User: How does a small protein grip a surface that mixes oily helix side chains, scattered charges and a strand whose backbone offers hydrogen bonds? My target is nuclear transport factor 2 from Rhizoctonia solani, and the design is a 69-residue minibinder.

Target sequence: MASPTPAQITDQLATFYYASLSGDRSQLANIYKDGSTLSWEGAQFQGPPAILEKIKAFPEGVQFKVTTKDFQICGDKMLVLVTGQLITDPNAQPLHFSQSFVLAGDGVGGFYVANDIFRLNYG

Starting binder: ELLFARVEPELAGGRLLRAALNGYLYLVFELPDGSVFVKSEPAEPEEYDEVAERTYREFAEYIERLAAQ

A model of the two together, with the target as the first chain:
């Protein structure tokens, strides 16, 4: 089987990440390593336990619409930008977000998230 | 990990895709403009069709509500 293209990696990351956020968020621990960082609305977290603790604090039952997915190859890493909406209540206005990821090789043919920035986009 | 494509009759030409991984069913509702709604939940194989049907209805109803605004 041929190796996935950058576009395929981007699609797989976005699907796995946001579907896991709407379900069992503990699955996201596996995409981070000890040196990984998350910036969430400006607050910084490092390593899978701290990152997961922040992710799990996000309200349950949120659904996601992924509007755009973009990537660029940056040397041996890949930058991913996602924009979309999160729906906390189907009867309320959705919230808009942007999220960037830097993907790095894991040494065994896969990728992990080295850097992660999440930002709600207030109007 | 693999996404299985399933084409269903859908509002506004959207389609639902699904894939199972580690006891979870992952669901992607793809709109004609390329945007997607995504969801996952725990499911056993005998529940896949029921979960997919419920998810389709939920997303279709949400899209109809947005269009009425």
């Amino acid at each position: 089987m041929a190796s996935p293209t950058p576009a395929q990696i981007t699609d797989q990351l976005a699907t796995f990440y946001y579907a896991s956020l709407s379900g069992d968020r503990s699955q996201l621990a596996n995409i981070y390593k000890d040196g990984s960082t998350l910036s969430w609305e400006g607050a910084q977290f490092q390593g899978p336990p701290a990152i997961l603790e922040k992710i799990k604090a996000f309200p349950e039952g949120v659904q996601f619409k992924v509007t755009t997915k973009d990537f660029q190859i940056c040397g041996d890493k890949m930058l991913v930008l996602v924009t979309g909406q999160l729906i906390t209540d189907p009867n309320a206005q959705p919230l808009h977000f942007s999220q960037s990821f830097v993907l790095a090789g894991d040494g065994v043919g896969g990728f992990y998230v080295a850097n992660d920035i999440f930002r709600l986009n207030y109007g | 990990e693999l996404l299985f494509a399933r084409v269903e009759p859908e509002l506004a030409g959207g389609r639902l895709l699904r894939a199972a991984l580690n006891g979870y069913l992952y669901l992607v509702f793809e709109l004609p403009d390329g945007s997607v709604f995504v969801k996952s939940e725990p499911a056993e194989p005998e529940e896949y069709d029921e979960v997919a049907e419920r998810t389709y209805r939920e997303f279709a109803e949400y899209i109809e509500r947005l269009a009425a605004q």

Advisor: It has to cover nonpolar surface while giving partners to the polar groups it takes away from water. Here, binder V36 and V38 pair through their backbones with target V66 and F64. Binder Y24 and Y26, on another strand, meet the target between F16 and Q27, while binder F37 and Y62 rest against target I87. All structures and binding effects discussed here are computed, not measured.

Each step edits the best design so far, called the parent. Edited positions always belong to the binder.

User: What does L3->E do? This loop leucine has no consistent contact with the target.

Advisor: It is predicted to weaken binding greatly, and no reliable bound arrangement emerges. Direct contacts do not explain the loss. The starting design remains the parent.

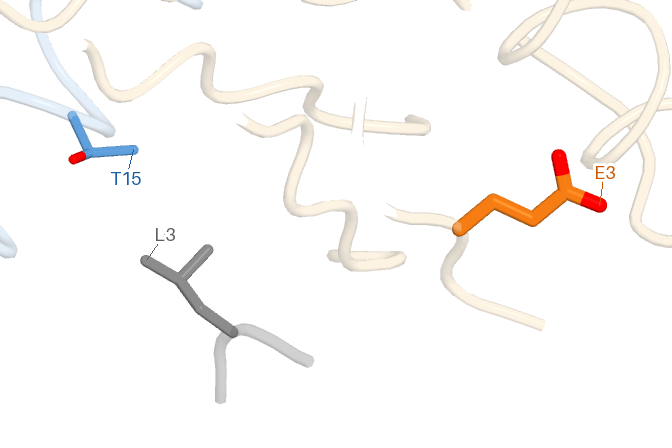
L3->E overlaid on the parent's pose near target T15, with the old side chain gray, the new one orange and target residues blue. Dashes in these pictures mark polar contacts in a single prediction; a bond that most other predictions lack is treated as absent in the text.

User: Binder Y26 lies against target F16 and A19 and hydrogen-bonds to target Q27. What about Y26->H?

Advisor: Predicted binding is sharply reduced, and the binder's placement becomes uncertain. Histidine is smaller and more polar than tyrosine, so it probably covers this nonpolar patch poorly.

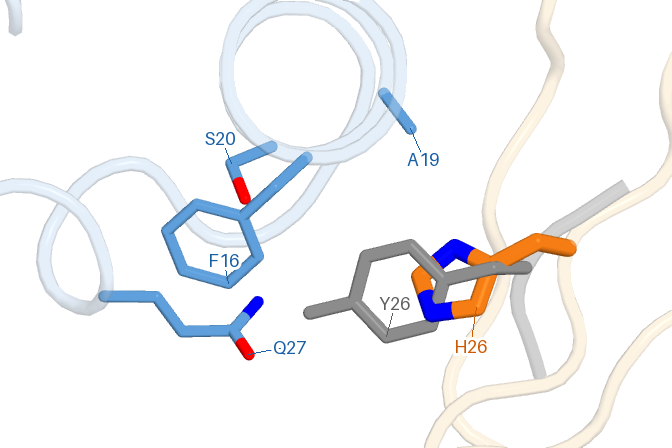
Y26->H overlaid on the parent's pose, with target F16, A19 and Q27.

User: And Y24->H + Y26->V? Binder Y24 touches target D24 and Q27, with a hydrogen bond to the aspartate.

Advisor: The variant is far less likely to bind, by the model, which cannot place it with confidence. Losing both tyrosines plausibly removes broad packing surfaces along with their hydroxyl groups, though the two effects cannot be separated.

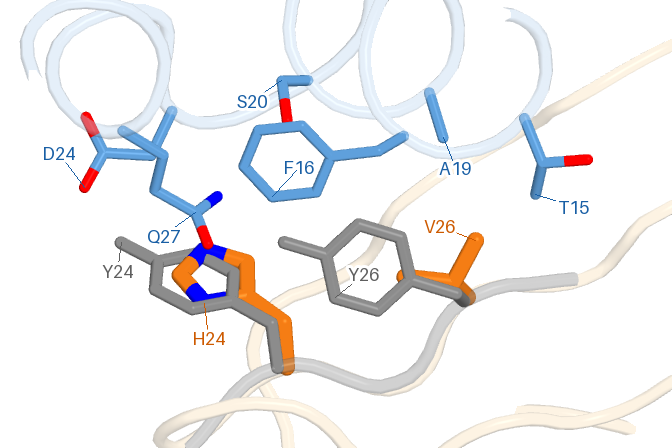
Y24->H + Y26->V overlaid on the parent's pose, with target F16, A19, D24 and Q27.

User: What about Y26->F, which removes just the hydroxyl from the ring that meets target F16, A19 and Q27?

Advisor: Predicted binding is reduced, less severely than with histidine, and the pose is again uncertain. The ring may preserve some packing, but it cannot hydrogen-bond to target Q27. The parent keeps its tyrosine.

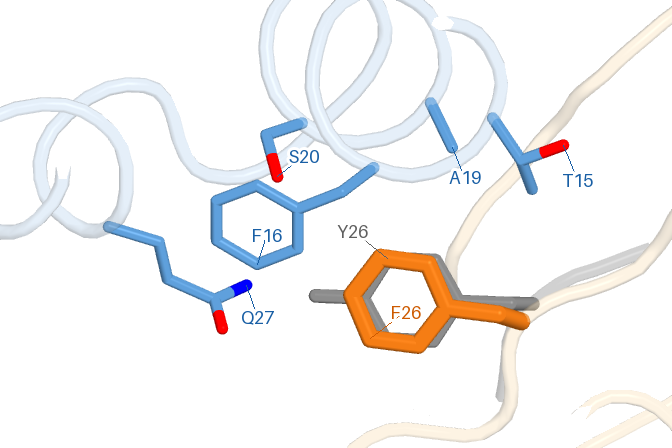
Y26->F with target F16, A19 and Q27.

User: Next is E1->Q + V36->M. Binder E1 grazes target Q12, and binder V36 contacts only target V66.

Advisor: This pair is predicted to strengthen binding, and the variant becomes the parent. Binder Q1 still only grazes target Q12. Binder M36 keeps the backbone pairing and packing with target V66 and also reaches target A14 and T15. Its long, flexible, nonpolar side chain seems to bridge the target's strand and helix, although this step alone cannot assign the credit.

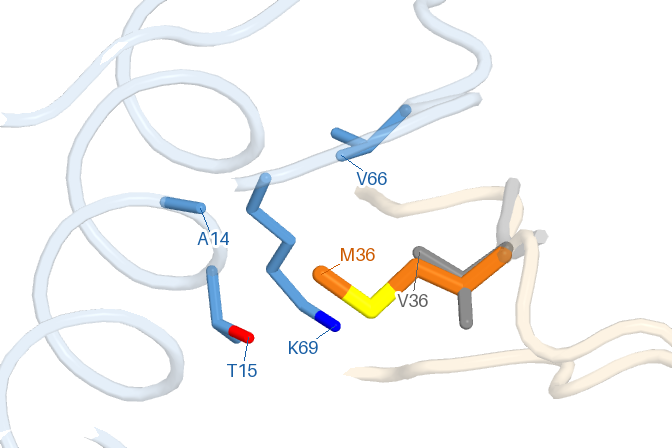
V36->M with target A14, T15, V66 and K69.

User: How about Q1->E + K39->F? Binder Q1 brushes target Q12, and binder K39 lightly touches target A19, S22 and Q63.

Advisor: Predicted binding is much reduced, with no dependable pose, so both edits are dropped. Phenylalanine may suit these partly polar surroundings less well than lysine, but the restored glutamate could also contribute.

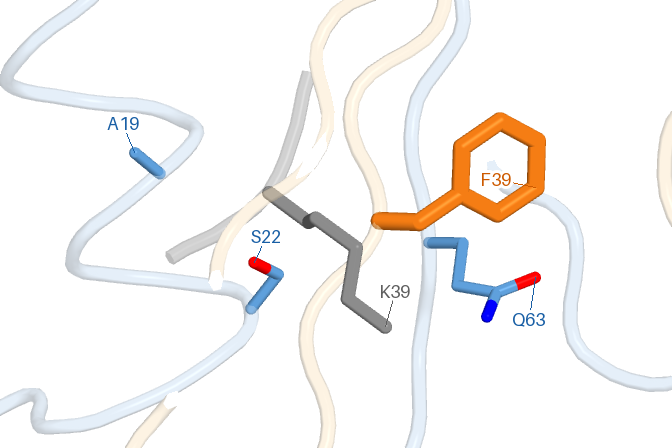
K39->F with target A19, S22 and Q63.

User: What happens with L21->G + Y24->K? Binder L21 just reaches target F16, while binder Y24 engages target D24 and Q27.

Advisor: By the model, this variant is much less likely to bind, and its position is unresolved. Lysine could in principle pair with target D24, but it lacks tyrosine's flat packing face. Glycine may also loosen the binder's strand. Either edit could be responsible.

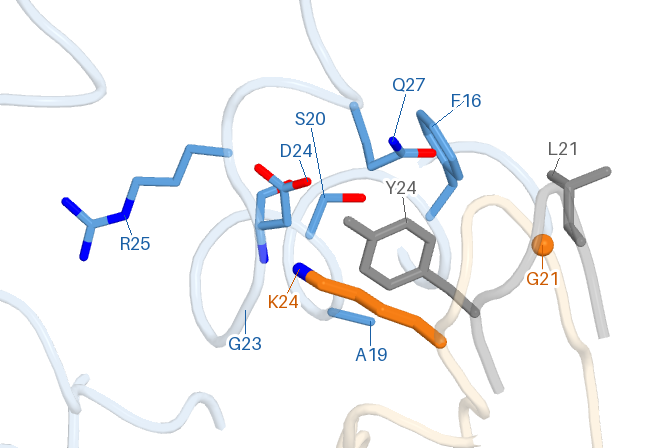
L21->G + Y24->K overlaid on the parent's pose, with target F16, D24 and Q27.

User: And Y26->R? In this parent the tyrosine rests on target F16 and A19, without the hydrogen bond to target Q27.

Advisor: The edit is predicted to weaken binding greatly, leaving no trustworthy pose. Arginine is large, but its charged group is probably costly to bury against a nonpolar patch.

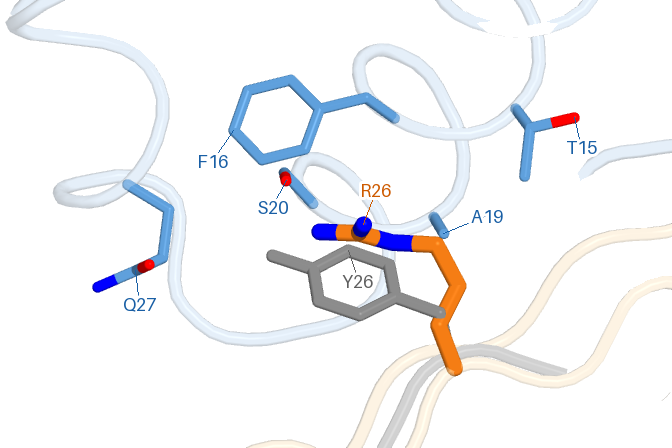
Y26->R overlaid on the parent's pose, with target F16, A19 and Q27.

User: What about L17->R? This leucine on the binder's first strand makes no lasting target contact.

Advisor: Predicted binding is improved, and the edit is carried forward. Binder R17 forms a salt bridge with target D11, while binder M36 loses its contact with target T15. Arginine's reach and positive charge likely add an interaction that leucine cannot offer. Unlike at position 26, it has an acidic partner here.

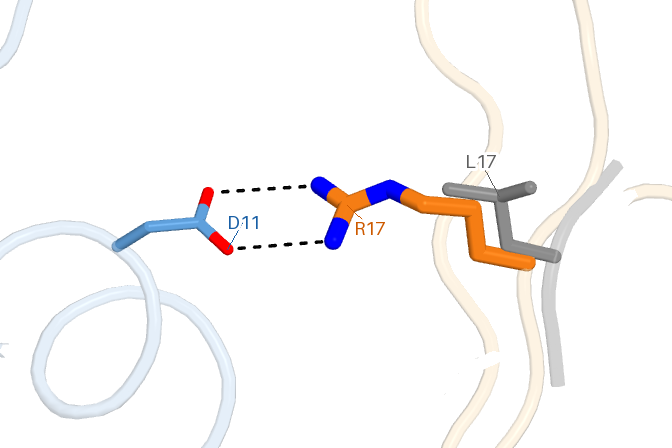
L17->R with target D11.

User: Then S35->L + M36->H? Binder S35 touches target T67, and binder M36 now nestles among target A14, V66 and K69.

Advisor: Together they are predicted to weaken binding severely, and no convincing complex forms. A rigid, polar histidine may fit badly where methionine can bend, or leucine may crowd target T67. The parent stays as it is.

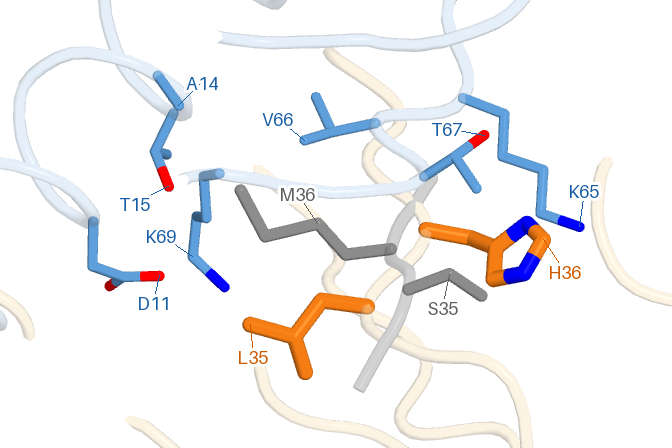
S35->L + M36->H overlaid on the parent's pose, with target A14, V66, T67 and K69.

User: How does Y26->L + V28->E fare? Binder Y26 covers target F16 and A19, and binder V28 leans on target T15.

Advisor: Predicted binding is strongly reduced, and the bound geometry is uncertain. The pair removes an aromatic ring and puts a charge where valine packs against the helix, and both changes could be unfavorable.

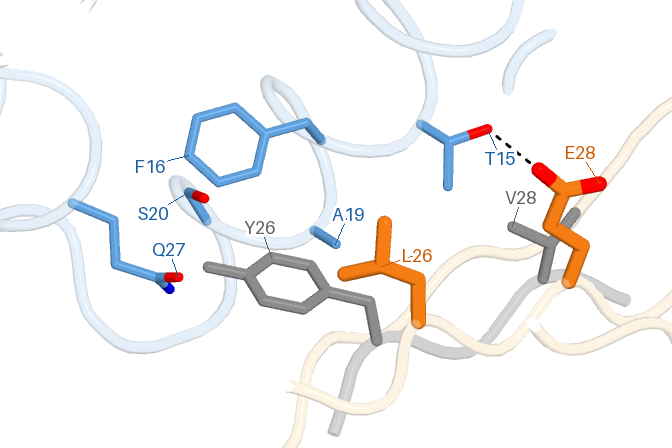
Y26->L + V28->E with target T15, F16 and A19.

User: And Y26->L + F37->H, the same tyrosine edit with a different partner? Binder F37 lies against target K65 and I87.

Advisor: This design is also far less likely to bind, by the model, and has no reliable pose. Histidine may be a poorer match for isoleucine and the hydrocarbon stem of lysine, but its effect is entangled with the loss of the tyrosine.

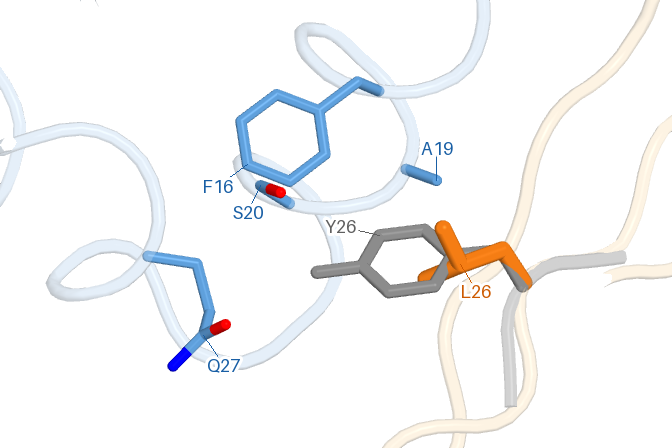
Y26->L overlaid on the parent's pose, with target F16, A19 and Q27.

User: What does M36->V do alone? It restores the starting residue where methionine touches target A14, V66 and K69.

Advisor: The reversal is predicted to weaken binding substantially. Valine keeps the backbone hydrogen bond and packing with target V66 but reaches neither of the other two, and binder S35 loses contact with target T67. This isolates position 36 and suggests that methionine's reach matters beyond strand pairing. The parent retains M36.

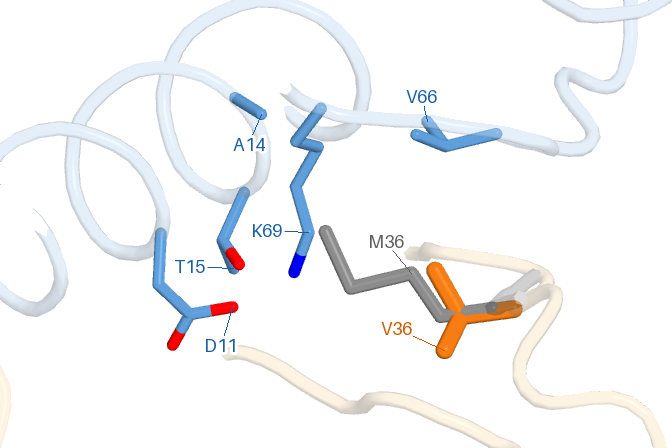
M36->V with target A14, V66 and K69.

User: Binder S40, on the third strand, touches target A19 and hydrogen-bonds to its backbone. What about S40->Q?

Advisor: The design is more likely to bind, by the model, and becomes the parent. Binder Q40 still touches target A19, but now also lies against target D24 and hydrogen-bonds to that residue's backbone instead. The longer neutral side chain apparently adds packing while keeping a polar partner.

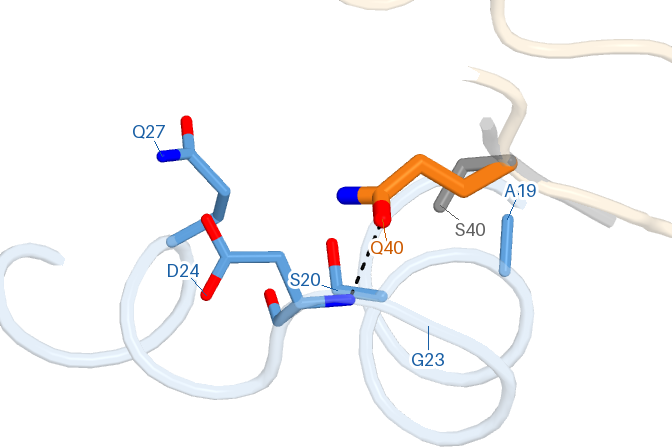
S40->Q with target A19, G23 and D24.

User: What about Y26->L by itself, replacing the ring over target F16 and A19?

Advisor: Predicted binding is reduced, so tyrosine stays. Leucine only skims those two residues, and binder V38 loses its packing against target A19. Nonpolar character alone seems insufficient without the ring's breadth. The loss is milder than in the paired steps, though the parent also differs.

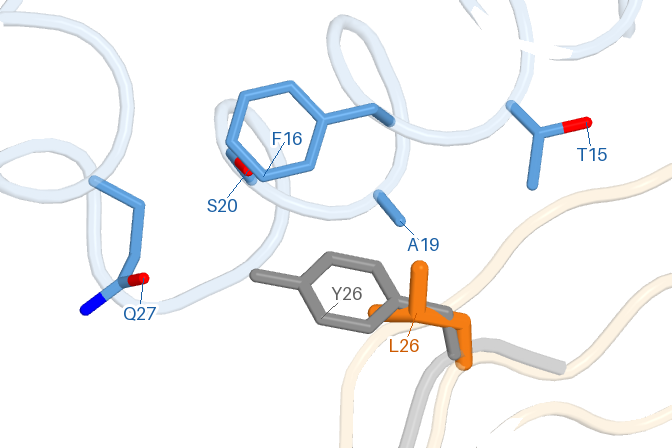
Y26->L with target T15, F16 and A19.

User: And Q40->R? The glutamine contacts target A19 and D24, including the latter's backbone.

Advisor: Arginine is predicted to weaken binding greatly and is not kept. It touches target A19 and S20 and hydrogen-bonds to target S20, Q27 and the D24 backbone. Elsewhere, however, binder L21 loses its packing on target F16, binder N22 its hydrogen bond to target Q27, and binder Y24 its packing on target D24. The bulky, charged side chain probably gains its contacts at its neighbors' expense.

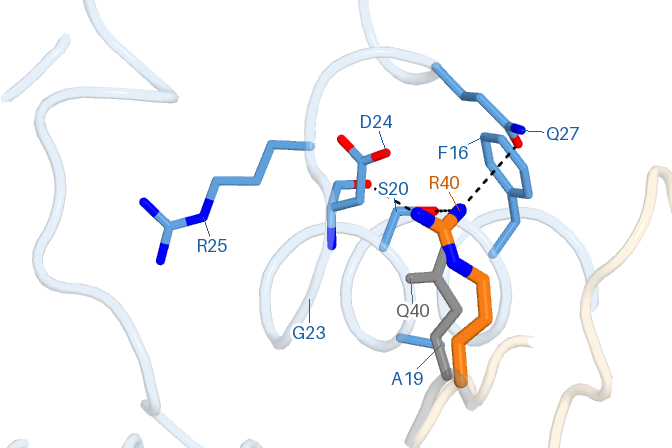
Q40->R with target F16, A19, S20, D24 and Q27.

User: Binder V38 sits against target Y18 and A19 and pairs with the backbone of target F64. What does V38->A do?

Advisor: By the model, the variant is less likely to bind, so valine remains. Alanine keeps only the contact with target A19. Binder F37 trades target I87 for Q63, and binder M36 loses target K69. Valine's branched side chain favors strand structure and may seat this whole segment, which would explain why even a backbone hydrogen bond disappears.

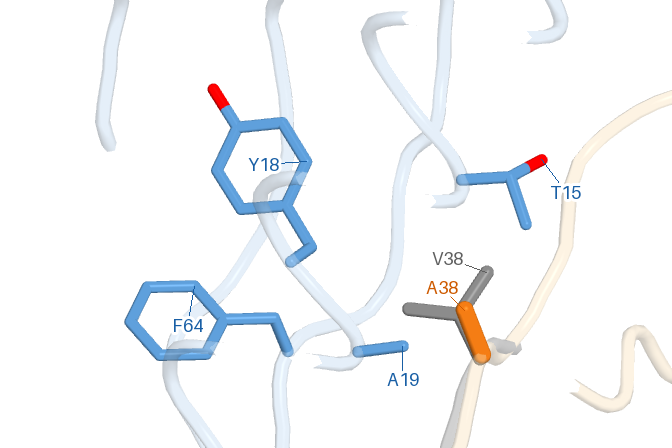
V38->A with target Y18, A19 and F64.

User: What about F4->D? This loop phenylalanine rests on target T15.

Advisor: Predicted binding is essentially unchanged, and the parent is retained. Aspartate makes no persistent target contact, which suggests that the phenylalanine's contact contributes little.

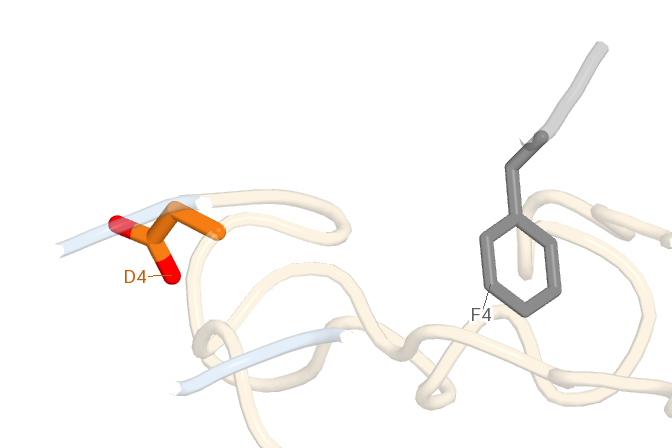
F4->D with the parent overlaid on the new pose and no target residue near enough to draw.

User: Which design comes out best overall?

Advisor: The one carrying E1->Q + L17->R + V36->M + S40->Q. Its predicted binding is greatly improved over the start, and its interface is modelled with confidence.

Final binder: QLLFARVEPELAGGRLRRAALNGYLYLVFELPDGSMFVKQEPAEPEEYDEVAERTYREFAEYIERLAAQ

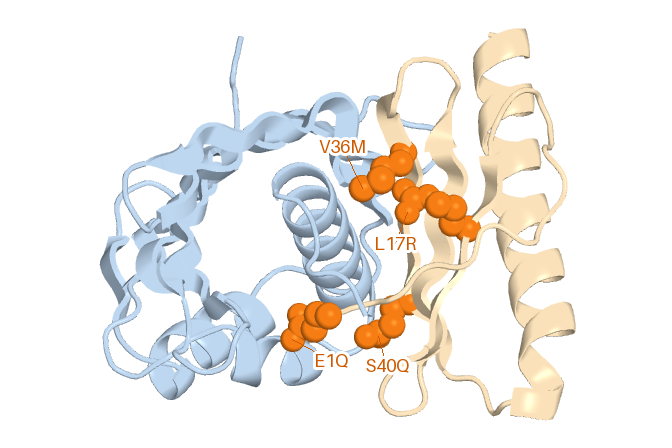
The final complex, with the target pale blue, the binder pale orange and side chains that differ from the start as orange spheres.

User: So what does this target want from a binder?

Advisor: The predictions favor a binder strand that pairs with the backbone of target F64 and V66 and carries well-fitted nonpolar side chains: a long, flexible methionine at 36 and a branched valine at 38. Over target F16 and A19, they favor tyrosine at binder position 26. Around that core, they favor arginine at binder 17 for target D11, and neutral glutamine at binder 40 for the backbone of target D24. Binder Y24, V28 and F37 also look worth keeping, though the evidence comes only from paired edits.

They disfavor shortening binder residues 36 or 38, giving up tyrosine at 26 even for another ring, and placing arginine at 40, where new hydrogen bonds come with lost contacts nearby. Glutamate at binder position 3 is also disfavored, so a residue without steady target contacts is not automatically free to change.